Biochemist: The target is lysozyme: MADAGMDVLRLAGEVLRDTDDAAAAAHRFEALASWVFNLGATNLSSSTMLKRIKEKRWEDAAREMLRWDKATVDGVKKTLPGLTKRRQSEAHYFLTGEVVIF

The starting antibody Fv, numbered sequentially along each of its heavy (HC) and light (LC) chains, is: VH: QVQLQQSGPELEKPGASVKISCKASGYTDTGDDMNWVKQSHGKSLEWIGLIFYGIAYTSYNQKFRGKATLTVDKSSSTAYMDLLSLTSEDSAVYFCARIDPDTGILAYWGSGTPVTVSS VL: DIELTQSPAIMSASPGEKVTMTCSASSSIKSVHWYQQKSGTSPKRWIYDTSNLASGVPGRFSGSGSGNSYSLTISSVEAEDDATYYCQQKFQKPYTFGSGTKVEIK

Computed backbone of the complex, before any changes:
């Protein structure tokens, strides 16, 4: 988790801190750290999600966050219900700062 | 291509409420949302708010808090907007619209639901 | 709220003329989207992220701008361009639309 948090700060820290809403900055950071811990910094660095974050388009960023719910199983990319639920909780927390289990 | 089918025109008296529906063709993904936009006659477009189908998140233009309530039914791919305590200022065409997730532009628009509030 | 003021509100043009309209923001933003709306119809996506033409939009359209000032240009108008054009910002909620520029083709 600490390594994921440092990756988030490196990639998005400037824009996340560029706000008067410290609570929003905190839960956006924490949601992104959870996402990066699961999916890796390389996926964030090249993502449309990061582009939306840098534009401060938070709902658009959360929408992109939700799309990352697939894994390769036997050579086929499939939506996994467990990943979908994790993305839902992360996106909700990213937007609201509230923990909801899906 | 997504097609959005909105419910038909409404004629109401002041103080009444209406519920407008917007049904999407095809399936609705977890990350999909629905935006609602008001257009009064001869006036610009006003963003009312959005609602996500897959998570419990709604965002309102503060101007419309208490006036509009957004809900969804994921199983039917249908979004709803309730307009409460109607006045003549609520007379408008109301659009549902869905973004293109790659660009963020409102790419798919319903045909609009006219609401007329007689004085 | 970030106010988007479009100029002119109404303009007339003859086929073949170059048309430019502006969208001015009350505070600095990063980009705008543009929509075309013909009378009695729903808006259509037209230009996204300031300068990118949506699919099916003729090449005579272009968009530019930054900060507080954005523009949409039609290099050589055609009769089918008779419509109202709205800009939109999504930099800060509420997501606001511009006042609109109505283009009338003579």

Structural biologist: Every structure here, and every gain, loss or lack of change, is a computational estimate rather than a measurement.

Biochemist: What does LC K30R do in the first round?

Structural biologist: Predicted binding is unchanged, so the starting design remains our template. In CDR-L1, either side chain hydrogen-bonds to the backbone of target K54. Arginine also brings its positive charge near target K56, at no evident cost.

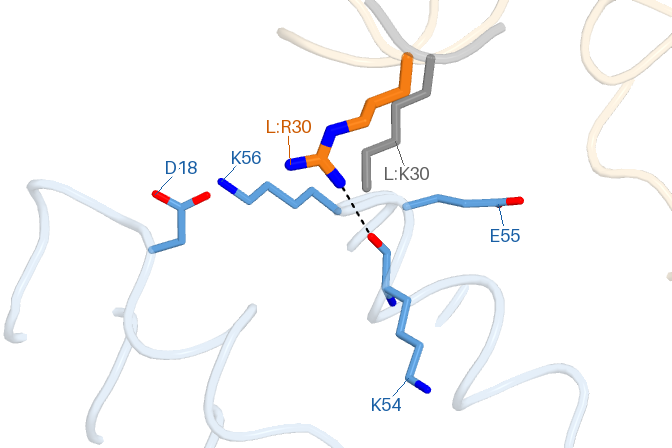
LC K30R near target K54, E55 and K56, with the old side chain gray, the new one orange and target residues blue. Dashes in these pictures mark polar contacts in a single prediction; the discussion ignores those that don't recur across predictions.

Biochemist: And HC Y57P, in CDR-H2?

Structural biologist: Computed binding goes down sharply, and the template stays. The tyrosine hydrogen-bonds to target E59 and lies against L95 and T96. The mutant cannot be placed reliably, but proline may both remove those contacts and distort the backbone.

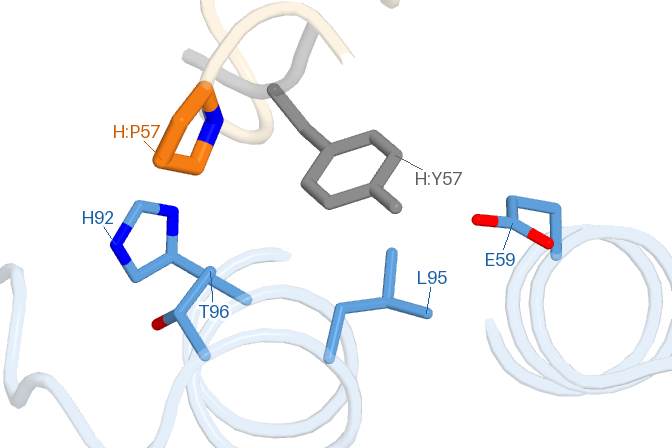
HC Y57P with target E59, H92, L95 and T96.

Biochemist: What about HC I55R, in the same loop?

Structural biologist: Predicted binding is greatly reduced, so we keep isoleucine, which nestles among target L66, Q88, A91, H92 and F102. The mutant's binding geometry is uncertain; a long, charged side chain probably suits this largely nonpolar patch poorly.

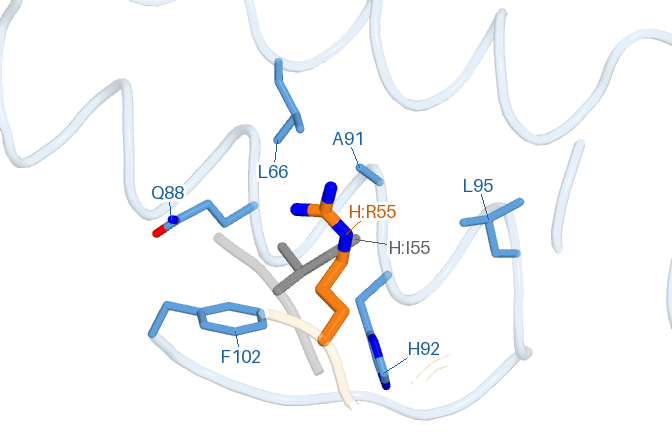
HC I55R with target L66, Q88, A91, H92 and F102.

Biochemist: How does HC L50N + T103L fare?

Structural biologist: Computed binding holds level, and neither mutation is kept. HC 50 in CDR-H2 trades packing against target E59 for a hydrogen bond, while LC Y95 loses its own bond to E59, perhaps an even exchange. HC 103 in CDR-H3 only grazes the target either way.

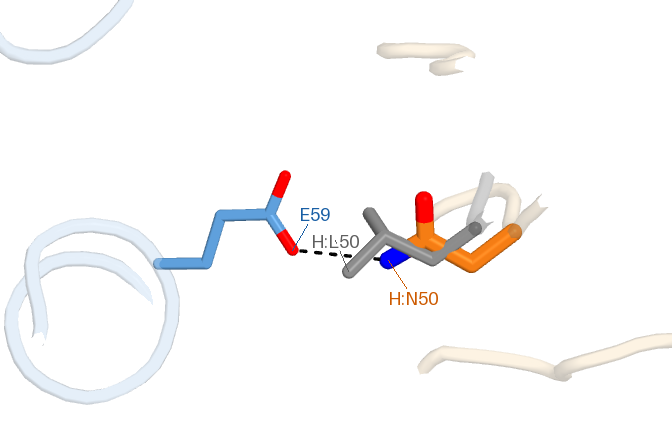
HC L50N with target E59.

Biochemist: What happens with HC I99L, in CDR-H3?

Structural biologist: Predicted binding stays put, as does the template. The two similarly sized hydrophobic side chains both rest against target R63.

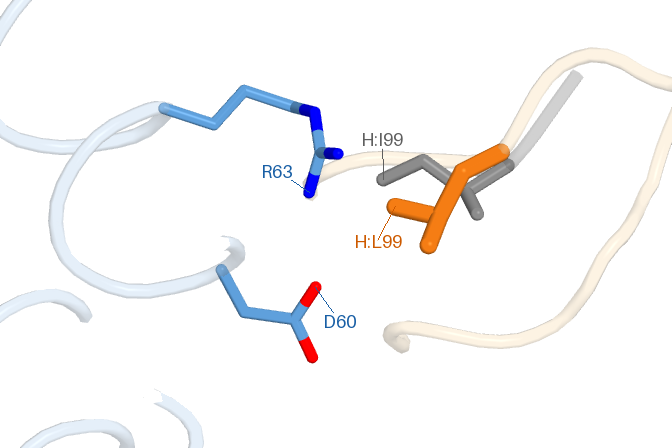
HC I99L with target D60 and R63.

Biochemist: And HC L50K + Y57L?

Structural biologist: Computed binding goes down steeply, and the pair is dropped. The lysine forms a salt bridge with target E59, while the leucine keeps the tyrosine's contacts with L95 and T96 but loses E59. Partly burying a lysine may be costly, or the lost ring may matter; this round cannot separate them.

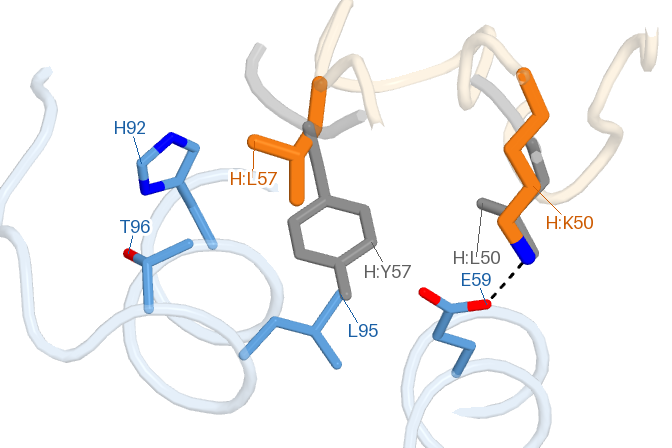
HC L50K + Y57L with target E59, H92, L95 and T96.

Biochemist: What comes of HC G31Y + LC K30L?

Structural biologist: Predicted binding is improved, and this becomes the template. In CDR-H1, a glycine that hardly reaches the target gives way to a ring lying against target R63, L66 and R67. The LC leucine gives up the bond to target K54 and packs against E55. Added buried surface is a plausible reason, though neither mutation is isolated.

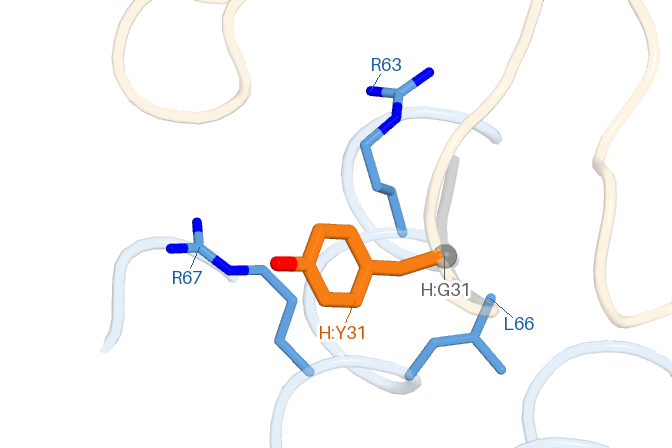
HC G31Y with target R63, L66 and R67.

Biochemist: How about LC K93R + Y95H, in CDR-L3?

Structural biologist: There is no real change in computed binding, so the template stands. Arginine preserves the salt bridge to target E59 but approaches the like-charged R28. Histidine loses the tyrosine's hydrogen bond and packing with E59, suggesting those are dispensable here.

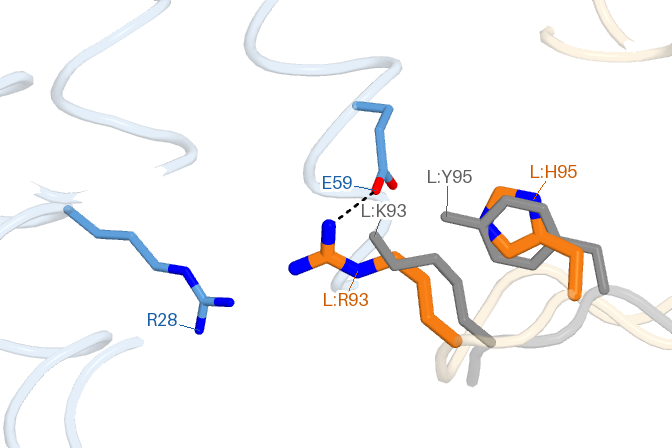
LC K93R + Y95H with target R28 and E59.

Biochemist: What does HC D33E + T103S do?

Structural biologist: Predicted binding is reduced, and we keep neither. In CDR-H1, glutamate retains the salt bridge to target R63, but the longer acid comes close to D60 and may be repelled. HC 103 gains a backbone hydrogen bond to target R57, while LC D49 loses its salt bridge to K51, so the cause is not settled.

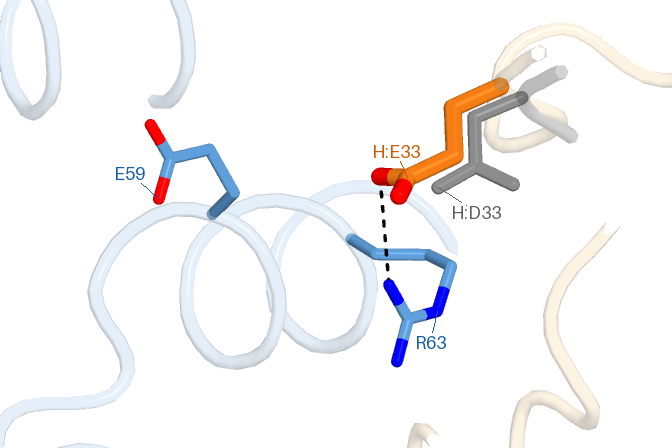
HC D33E with target E59 and R63.

Biochemist: And HC Y31D + F52W + S59G?

Structural biologist: Computed binding is about the same, leaving the template in place. HC 31 loses its packing, and HC 59 in CDR-H2 loses only a marginal contact. Tryptophan, also in CDR-H2, keeps the phenylalanine's contacts with target E59, R63 and L66 and extends to A62 and L95. Gains and losses may cancel.

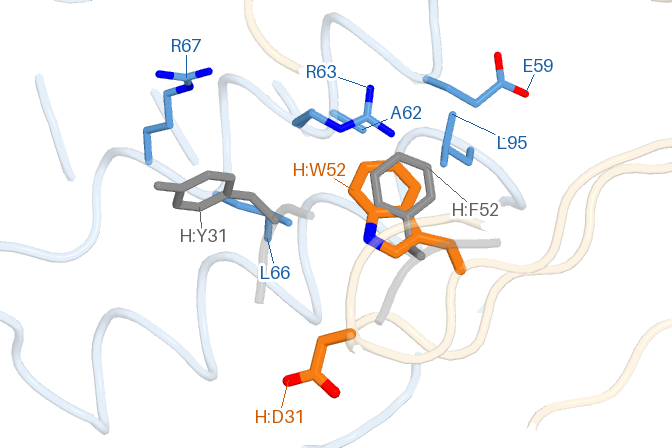
HC Y31D + F52W with target E59, A62, R63, L66, R67 and L95.

Biochemist: What about HC D33Y on its own?

Structural biologist: Computed binding goes up, and the tyrosine joins the template. The salt bridge to target R63 is replaced by packing against E59 and a hydrogen bond to D60. HC Y31 also gains hydrogen bonds to target D69 and K70. Beside these acidic residues, a neutral ring that donates a hydrogen bond seems a better fit than another acid.

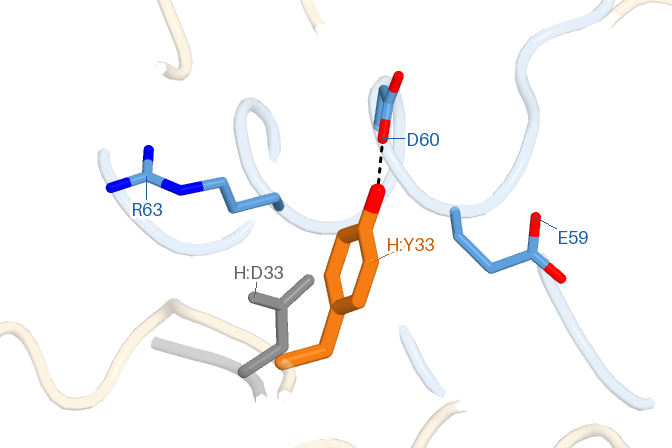
HC D33Y with target E59, D60 and R63.

Biochemist: How does LC K93T turn out?

Structural biologist: Predicted binding is unchanged, and lysine stays. The short threonine loses the salt bridge to target E59, and HC Y57 lets go of E59 too. Apparently neither interaction is essential in this template.

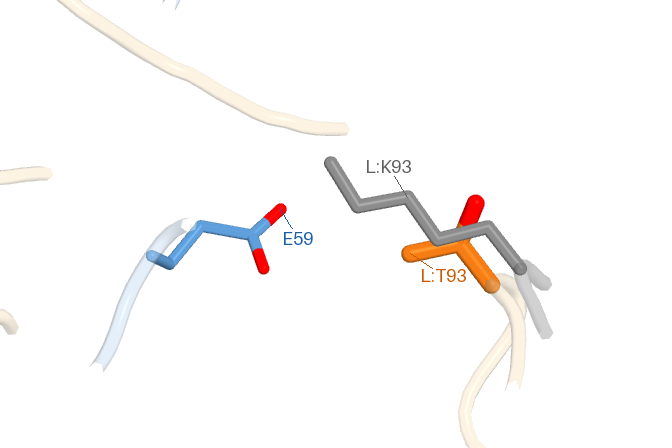
LC K93T with target E59.

Biochemist: And HC Y57H + I99G + G104A?

Structural biologist: Predicted binding is improved, so all three enter the template. Histidine keeps only the tyrosine's contact with target L95. In CDR-H3, HC 99 has little contact before or after, but the new alanine packs against target D60 and R63. The backbones of HC D100 and P101 now hydrogen-bond to R63. The loop may settle more snugly, though no single mutation can be credited.

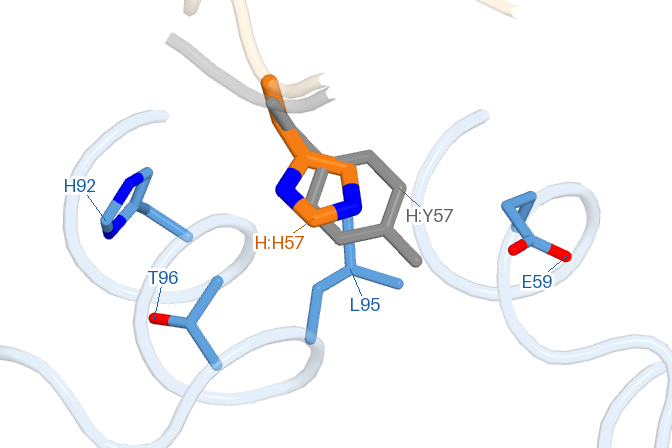
HC Y57H with target E59, H92, L95 and T96.

Biochemist: What does HC F52N do?

Structural biologist: Computed binding goes down a long way, so phenylalanine stays. Its ring covers target E59, R63, L66 and L95, whereas the small, polar asparagine only brushes L66. HC Y33 also loses its hold on target D60 and R63, suggesting that the ring supports neighboring contacts.

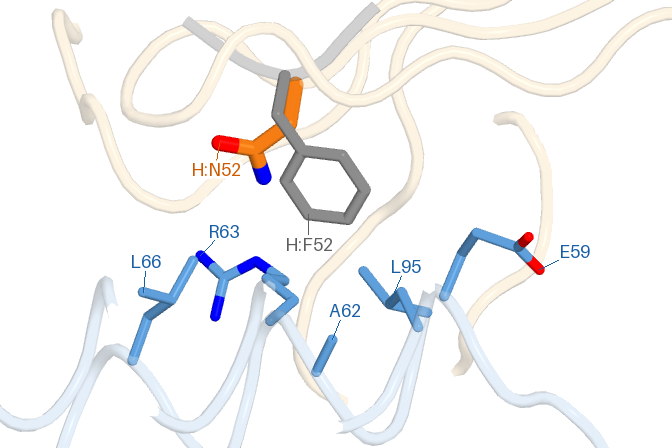
HC F52N with target E59, A62, R63, L66 and L95.

Biochemist: And HC G99I + A104G + I105N, all in CDR-H3?

Structural biologist: Predicted binding is much reduced, and the template is retained. Isoleucine packs against target R63, but the alanine's packing on D60 and R63 disappears, as do the loop's backbone bonds to R63. HC 105 loses a faint contact with target R57. This fits the glycine and alanine helping to shape the loop, although the asparagine could also be responsible.

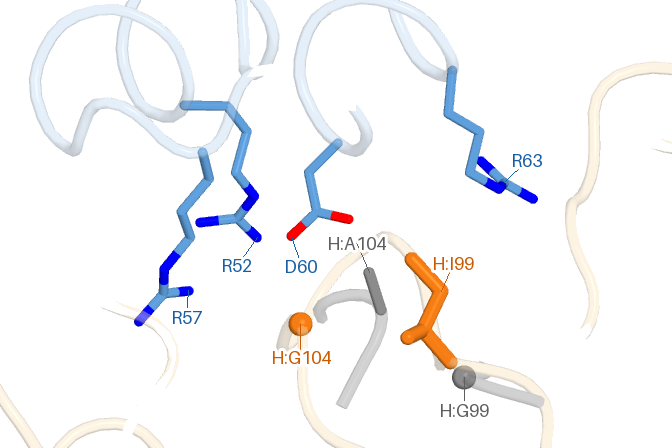
HC G99I + A104G with target R52, R57, D60 and R63.

Biochemist: Which design comes out best overall?

Structural biologist: The one carrying HC G31Y + D33Y + Y57H + I99G + G104A and LC K30L. Its predicted binding is far better than at the start, and its interface is modelled with confidence.

Its sequence is: VH: QVQLQQSGPELEKPGASVKISCKASGYTDTYDYMNWVKQSHGKSLEWIGLIFYGIAHTSYNQKFRGKATLTVDKSSSTAYMDLLSLTSEDSAVYFCARGDPDTAILAYWGSGTPVTVSS VL: DIELTQSPAIMSASPGEKVTMTCSASSSILSVHWYQQKSGTSPKRWIYDTSNLASGVPGRFSGSGSGNSYSLTISSVEAEDDATYYCQQKFQKPYTFGSGTKVEIK

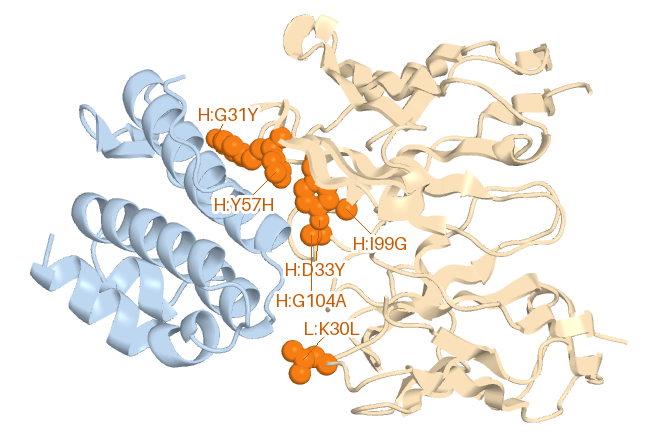
The final complex, with the target pale blue, the binder pale orange and side chains that differ from the start as orange spheres.

Biochemist: So what does this target want from a binder?

Structural biologist: The predictions favor covering the helical stretch from target E59 to R67 with aromatic rings: a large one at HC 52, a tyrosine at HC 33 that can hydrogen-bond to D60, and probably another at HC 31. They favor a hydrophobic side chain at HC 55, by target Q88 and F102, and tyrosine or histidine at HC 57, against L95. Glycine at HC 99 with alanine at HC 104 appears to help the CDR-H3 backbone engage target R63. LC 93 and 95 seem more forgiving.

They disfavor arginine at HC 55, proline at HC 57, a small polar residue at HC 52, lysine at HC 50 paired with leucine at HC 57, and probably a longer acid at HC 33. Although this surface is highly charged, close packing and well-placed hydrogen bonds appear to do more for predicted binding than extra salt bridges.